This site asked a binder to handle two kinds of chemistry side by side: a largely nonpolar helical patch of proline, leucine and alanine, and a neighboring stretch where lysines and an arginine lay near a tryptophan. The target was a putative pterin-4-alpha-carbinolamine dehydratase, and the binder was a nanobody. All structures and binding outcomes here were computer predictions, with nothing measured.

Target sequence: MSERLSEETRGPLLGPLFANGWAMVDGRDAIAKTFAFDNFVEAMGWMMRVAIWAEKWNHHPEWSNVYGKVAVVLTTHDVDGLSALDAKLARKMDSLC

Starting nanobody: EVQLVESGGGVVQPGRSLRLSCAASGFTIGDAEMSWVRQAPGKGLEWIGDINPGGSTQYNPSLKSLVTISRDDSTNTLYLQMNSLRAEDTAIYYCAKYEDSPYDLSLLWGKGTLVTVSS

The predicted pose of the binder on its target:
């Protein structure tokens, strides 16, 4: 069961993500990043690798793809905000590039 | 049992450098993602930087030019080098280990070491 990030853990868990191109979404407790790839096939391949982990963790991104770009938003609706799973999936997305 | 013990804190003058140590036990530090975090008086926790098992580091952009994280696998010790210290760097400095489990992500904290930057 996911819980909303506490004020104690929020800084340390989100800080590394902000340093790596993630940002808060205005008006939502959510983080966003746009990933850029050389071409559509590379973008689709990355999305499929992410999808394996998203399904394993039962935690799925809000995302869209246009050619080589994938726009991602992560949040946890059950807790109306960010949870550890959002940070965990964000870290996995970064590592799979 | 996993333990993290920070040391090397103390009173230093502005403009000086200081190296903090974090002695790890109960796990191999080179297999873990490790972090330094600090808390200034009356403030929340601020992330300083990380080091991955492969030795890659990343830093809080606001501190990037002032700090360096390193690791000595032979002594199972993590280091934080801080340069050009300022009064606002006064804080308790914590070493942390990421606990990345199948359905959770959290941090295991050390006891902290106090750094006071004062003339």
């Amino acid at each position: 069961m996911s819980e909303r990030l506490s004020e104690e853990t929020r800084g340390p868990l989100l800080g590394p993500l902000f340093a790596n191109g993630w940002a808060m979404v205005d008006g939502r407790d959510a983080i966003a990043k746009t990933f850029a790839f050389d071409n559509f096939v590379e973008a689709m391949g990355w999305m499929m690798r992410v999808a394996i982990w998203a399904e394993k963790w039962n935690h799925h991104p809000e995302w869209s793809n246009v050619y080589g770009k994938v726009a991602v938003v992560l949040t946890t609706h059950d807790v109306d905000g960010l949870s550890a799973l959002d940070a965990k999936l964000a870290r996995k997305m970064d590592s799979l590039c | 049992e996993v333990q993290l013990v920070e040391s090397g804190g103390g009173v230093v003058q502005p403009g000086r450098s200081l190296r903090l140590s974090c002695a790890a036990s109960g796990f191999t530090i080179g297999d873990a993602e490790m972090s330094w975090v600090r808390q200034a008086p009356g403030k929340g926790l601020e992330w300083i930087g990380d080091i991955n098992p492969g030795g890659s580091t990343q830093y809080n952009p606001s501190l990037k030019s002032l700090v360096t994280i390193s690791r000595d696998d032979s002594t199972n010790t993590l280091y934080l080098q801080m340069n050009s210290l300022r009064a606002e760097d006064t804080a308790i400095y914590y070493c942390a280990k990421y606990e990345d489990s199948p359905y959770d992500l959290s941090l295991l904290w050390g006891k902290g070491t106090l750094v006071t930057v004062s003339s």

Numbering ran sequentially along each chain, without an antibody scheme. At the start, the binder's framework residues Val37, Leu45, Trp47, Pro61 and Trp109, with Leu107 of CDR3, covered the target helix around Pro12, Pro16 and Ala19. Binder Glu33 and Asp100 paired with the target's basic side chains, and binder Leu105 sat between the two regions.

## Step 1: Positions 102 and 105

Replacing Pro102 with Tyr and Leu105 with Ile, both in CDR3, left predicted affinity about level. Tyr102 kept the backbone hydrogen bond to target Trp57. Ile105 still lay against target Leu13, Lys88 and Arg91, trading Ala87 for Ala84, so a similar aliphatic side chain seemed acceptable. The start remained the running best.

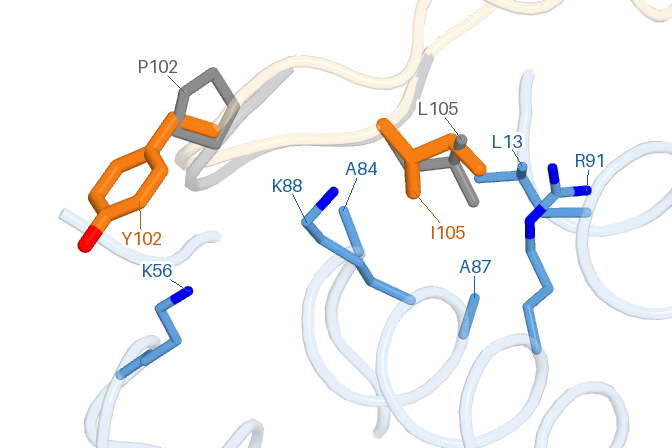
Leu105 to Ile and Pro102 to Tyr near target Leu13, Lys56 and Lys88, with old side chains gray, new ones orange and target residues blue. Only one of the repeated predictions is pictured each time, with dashes for its possible hydrogen bonds; some don't hold up in repeat predictions, and the text doesn't count them.

## Step 2: Positions 50 and 107

With Asp50 to Gln in CDR2 and Leu107 to Asn, predicted affinity fell sharply. Asp50 had only grazed target Pro16, while Leu107 had rested on target Pro12. The variant had no reliable pose. A polar amide plausibly made a poor cover for a proline ring, though neither replacement was tested alone.

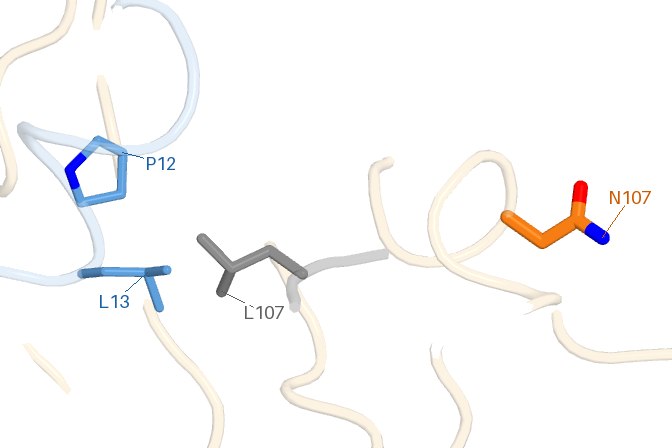
Leu107 to Asn, overlaid on the earlier pose, beside target Pro12 and Leu13.

## Step 3: Positions 105 and 107

Leu105 to Gly with Leu107 to Phe brought a large fall in predicted affinity. The binder could no longer be placed with confidence. Glycine removed the side chain that had fitted among target Leu13, Ala87, Lys88 and Arg91, and phenylalanine may have crowded target Pro12.

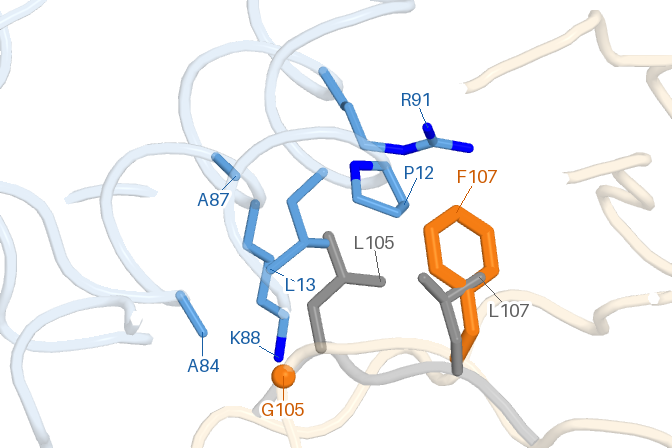
Leu105 to Gly and Leu107 to Phe with target Pro12, Leu13, Lys88 and Arg91.

## Step 4: Positions 98 and 101

After Tyr98 to Gln and Ser101 to Gly in CDR3, predicted affinity fell steeply. Tyr98 had brushed target Pro12, Leu13, Pro16 and Arg91, and Ser101 had made a backbone hydrogen bond to target Lys88. No dependable complex emerged, perhaps because the ring was gone or glycine loosened the loop.

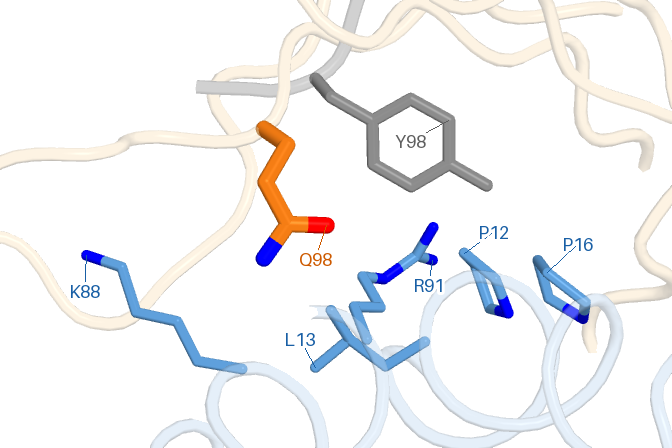
Tyr98 to Gln among target Pro12, Leu13, Pro16 and Arg91.

## Step 5: Positions 101 and 103

Ser101 to Gln came with Tyr103 to Ile, and predicted affinity dropped far below the running best. Tyr103 had leaned on target Trp57, near Ser101's backbone bond to target Lys88. Losing the aromatic pairing may have mattered, but the new pose was too uncertain to tell.

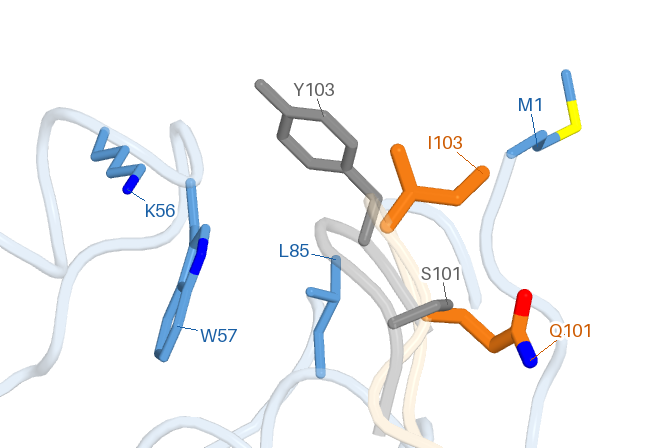
Tyr103 to Ile and Ser101 to Gln near target Lys56, Trp57 and Leu85.

## Step 6: Positions 105 and 107

Pairing Leu105 to Tyr with Leu107 to Phe made predicted affinity fall heavily. No trustworthy pose resulted. The rings may have been too bulky where the leucines had met target Pro12, Leu13 and Ala87. Since Phe107 also appeared in step 3, it could have caused both losses.

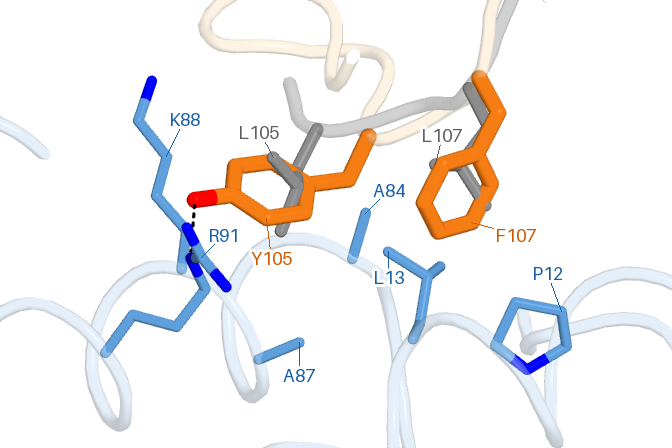
Leu105 to Tyr and Leu107 to Phe with target Pro12, Leu13, Ala87 and Lys88.

## Step 7: Positions 33 and 58

Glu33 to Val in CDR1 and Gln58 to Lys in CDR2 lowered predicted affinity greatly. Valine could not keep Glu33's salt bridge to target Arg91, and lysine put a charge where Gln58 had skimmed target Pro16, Ala19 and Asn20. Either could have hurt, and the binding geometry was unresolved.

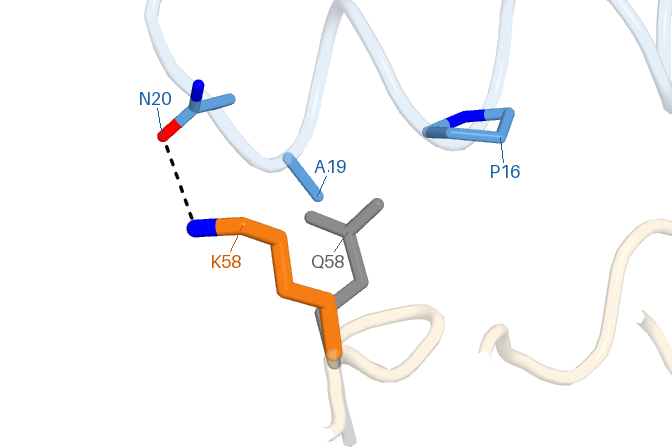
Gln58 to Lys beside target Pro16, Ala19 and Asn20.

## Step 8: Positions 100 and 104

With Asp100 to Trp and Asp104 to Tyr, predicted affinity plunged. Asp100 had formed salt bridges with target Lys88 and Arg91, while Asp104 had lightly touched target Ala84 and Lys88. No convincing pose remained, possibly because large neutral rings could not replace that charge pairing.

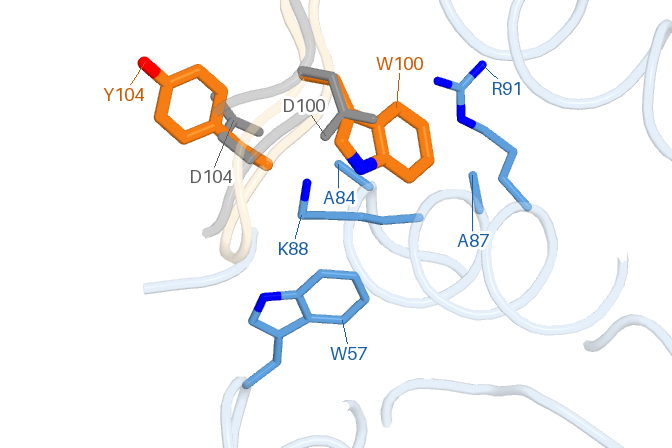
Asp100 to Trp and Asp104 to Tyr, overlaid on the earlier pose, near target Ala84, Lys88 and Arg91.

## Step 9: Positions 102 and 104

With Pro102 to Asp and Asp104 to Ser, predicted affinity rose. Where Pro102 had made a backbone hydrogen bond to target Trp57, Asp102 formed a salt bridge with target Lys56. Ser104 turned a marginal contact into a backbone hydrogen bond to target Lys88, and binder Tyr98 gained a hydrogen bond to the backbone of target Pro12. Moving the acid along the loop may have suited the lysines better. Both replacements entered the running best.

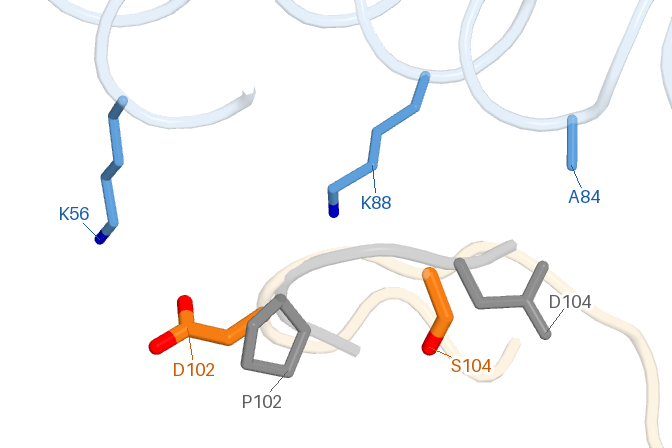
Pro102 to Asp and Asp104 to Ser with target Lys56, Ala84 and Lys88.

## Step 10: Positions 98 and 105

Tyr98 to Ile plus Leu105 to Ser sent predicted affinity far down. Isoleucine lacked the hydroxyl for Tyr98's bond to target Pro12, and small, polar serine probably could not fill Leu105's place against target Leu13 and Ala87. The variant's placement was too doubtful to confirm either idea.

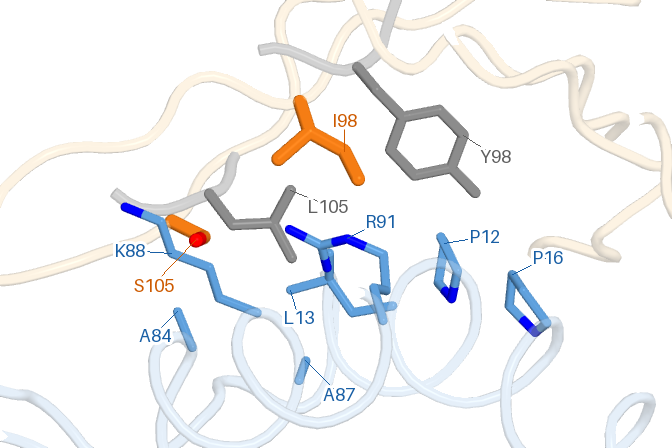
Leu105 to Ser and Tyr98 to Ile among target Pro12, Leu13, Ala87 and Arg91.

## Step 11: Positions 98 and 103

Tyr98 to Glu and Tyr103 to Pro produced a severe fall in predicted affinity. Tyr98 had bonded to target Pro12, and Tyr103 had lain against target Lys56 and Trp57. Without a credible pose, a charge beside the nonpolar helix and a distorted loop were only possible explanations.

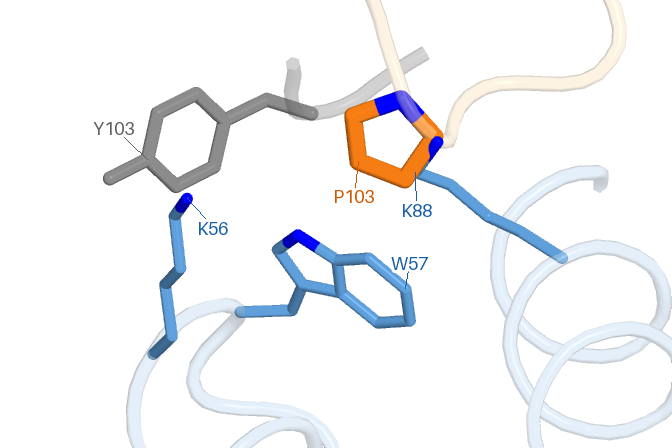
Tyr103 to Pro, overlaid on the earlier pose, near target Lys56, Trp57 and Lys88.

## Step 12: Positions 58 and 101

Gln58 to Leu and Ser101 to Asp raised predicted affinity. Gln58 had hardly reached target Pro16, whereas Leu58 settled onto both Pro16 and Ala19, a sensible nonpolar match. Asp101 kept the backbone bond to target Lys88 and added negative charge nearby. Binder Tyr98 lost its bond to target Pro12, which therefore seemed dispensable. The pair was carried forward, with the credit unseparated.

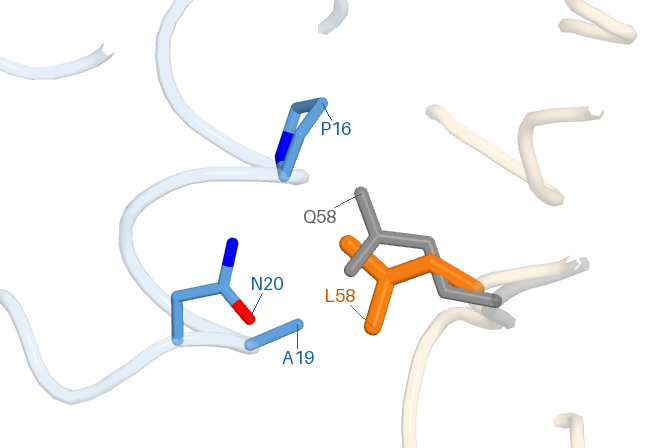
Gln58 to Leu beside target Pro16, Ala19 and Asn20.

## Step 13: Positions 103 and 105

Following Tyr103 to Glu and Leu105 to Val, predicted affinity fell. Glu103 gave up target Trp57 and only grazed target Leu85, while Val105 retained leucine's partners and added target Ala84. That pointed to the missing ring as the likelier cause, and suggested that extra acid was not useful everywhere.

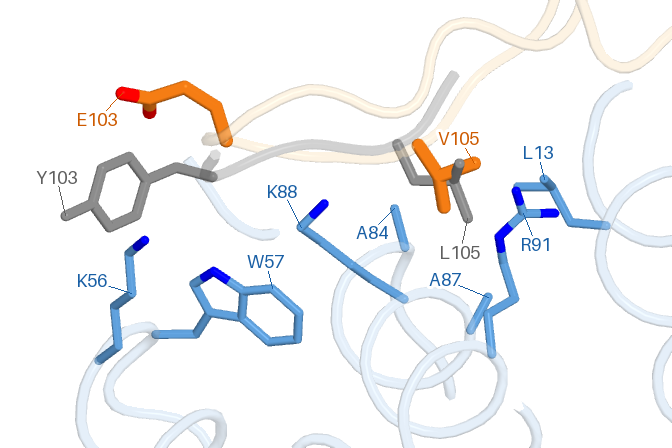
Leu105 to Val and Tyr103 to Glu with target Leu13, Trp57, Ala84 and Lys88.

## Step 14: Positions 58 and 104

Leu58 to Val with Ser104 to Tyr reduced predicted affinity. The shorter valine lost target Pro16 and scarcely reached Ala19, and Tyr104 lost the backbone bond to target Lys88. In the framework, Trp47 gained contact with target Pro12 as Leu45 lost it. Reach at 58 and compactness at 104 may both have mattered.

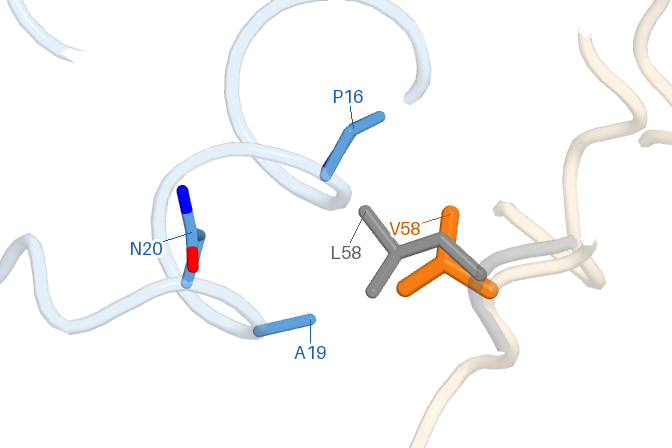
Leu58 to Val beside target Pro16, Ala19 and Asn20.

## Step 15: Positions 59 and 103

When Tyr59 to Ile in CDR2 accompanied Tyr103 to Trp, predicted affinity declined. Ile59 lost a faint contact with target Ala19, which binder Pro61 now covered. Trp103 left target Trp57 and merely brushed Leu85, suggesting that an aromatic ring alone was not enough there.

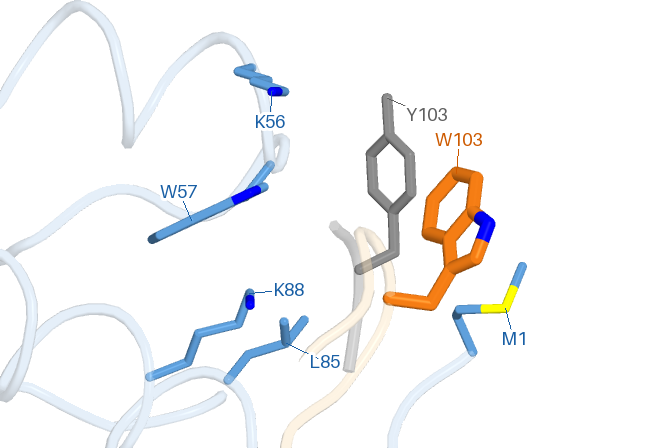
Tyr103 to Trp near target Lys56, Trp57 and Leu85.

## Step 16: Positions 59 and 105

On combining Tyr59 to Phe with Leu105 to Gln, predicted affinity fell a long way. Phe59 skimmed target Ala19 as tyrosine had, but Gln105 kept only a light touch on target Lys88. Binder Asp100 also lost its salt bridges to target Lys88 and Arg91. New packing by binder Asp50 on target Pro16 and binder Tyr98 on target Arg91 did not compensate. Leu105 thus appeared to help position the surrounding loop.

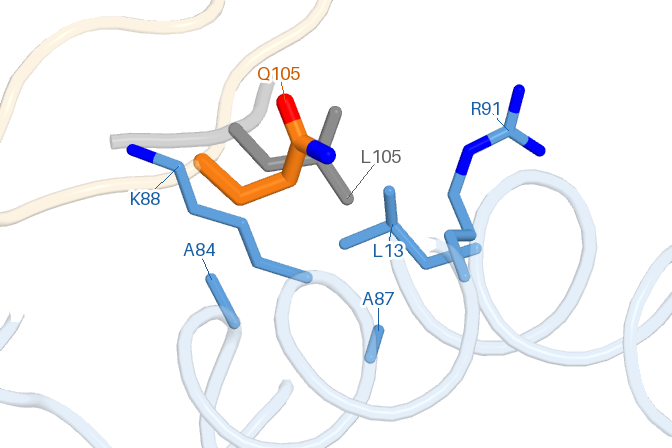
Leu105 to Gln among target Leu13, Ala87, Lys88 and Arg91.

## Step 17: Positions 30 and 98

Gly30 to Ser in CDR1 came with Tyr98 to Trp, and predicted affinity rose. Position 30 had no lasting target contact before or after. Tyr98 had only skirted the surface, whereas Trp98 pressed against target Leu13, Pro16 and Arg91, and binder Leu45 gained target Thr9. The larger ring probably filled spare room, although it was not tested alone. Both replacements joined the running best.

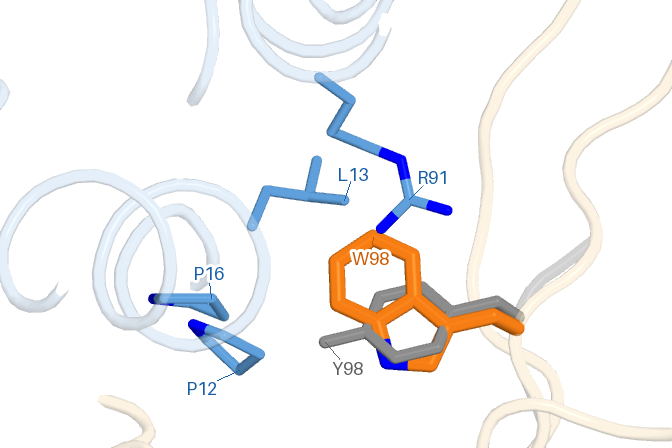
Tyr98 to Trp among target Pro12, Leu13, Pro16 and Arg91.

## Step 18: Positions 101 and 102

Asp101 to His and Asp102 to Met left predicted affinity essentially unchanged. The backbone bonds to target Lys88 and Trp57 survived, while Met102 exchanged the salt bridge with target Lys56 for packing against target Trp53. Either the packing compensated or these charges contributed little. The running best stood.

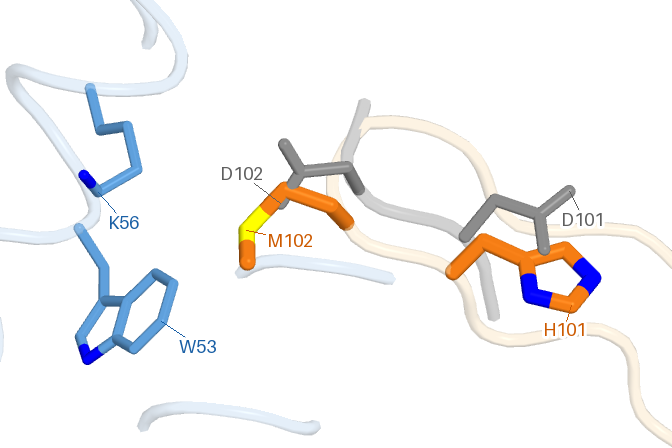
Asp102 to Met and Asp101 to His near target Trp53 and Lys56.

## Step 19: Positions 101 and 102

With Asp101 to Thr and Asp102 to Glu, predicted affinity held roughly steady. The backbone bonds again persisted, and Glu102 kept the salt bridge to target Lys56 while also lying against it. These positions seemed tolerant because they bonded through the backbone. Neither replacement was kept.

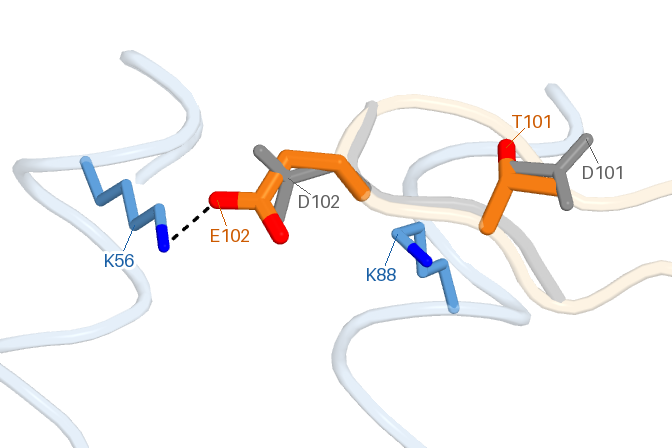
Asp102 to Glu and Asp101 to Thr near target Lys56 and Lys88.

## The overall best

The design from step 17 finished best, with a confidently modelled interface and predicted affinity far above the start. It carried Gly30 to Ser, Gln58 to Leu, Tyr98 to Trp, Ser101 to Asp, Pro102 to Asp and Asp104 to Ser.

Final nanobody: EVQLVESGGGVVQPGRSLRLSCAASGFTISDAEMSWVRQAPGKGLEWIGDINPGGSTLYNPSLKSLVTISRDDSTNTLYLQMNSLRAEDTAIYYCAKWEDDDYSLSLLWGKGTLVTVSS

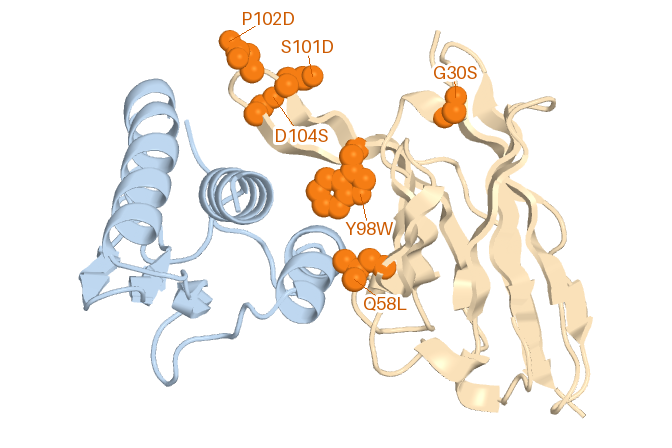
The final complex, with the target pale blue, the binder pale orange and side chains differing from the start as orange spheres.

Because replacements came in pairs, the preferences of single positions remained inferences. Over the target helix from Pro12 to Ala19, the predictions favored nonpolar cover with enough reach: binder Leu58, Trp98 and Leu107, alongside the unaltered framework residues Val37, Leu45, Trp47 and Trp109. Between the target helices, they favored leucine or a similar aliphatic side chain at binder position 105.

On the basic side, they favored keeping binder Glu33 against target Arg91, binder Asp100 against target Lys88 and Arg91, and binder Tyr103 on target Trp57, with a small serine at 104. Binder positions 101 and 102 accepted varied side chains where their backbone bonds survived. The combinations to avoid, by these predictions, put glycine, a polar residue or a ring at 105, replaced Tyr103 or Leu107, removed the ring at 98, or stripped the acid from 33 or 100.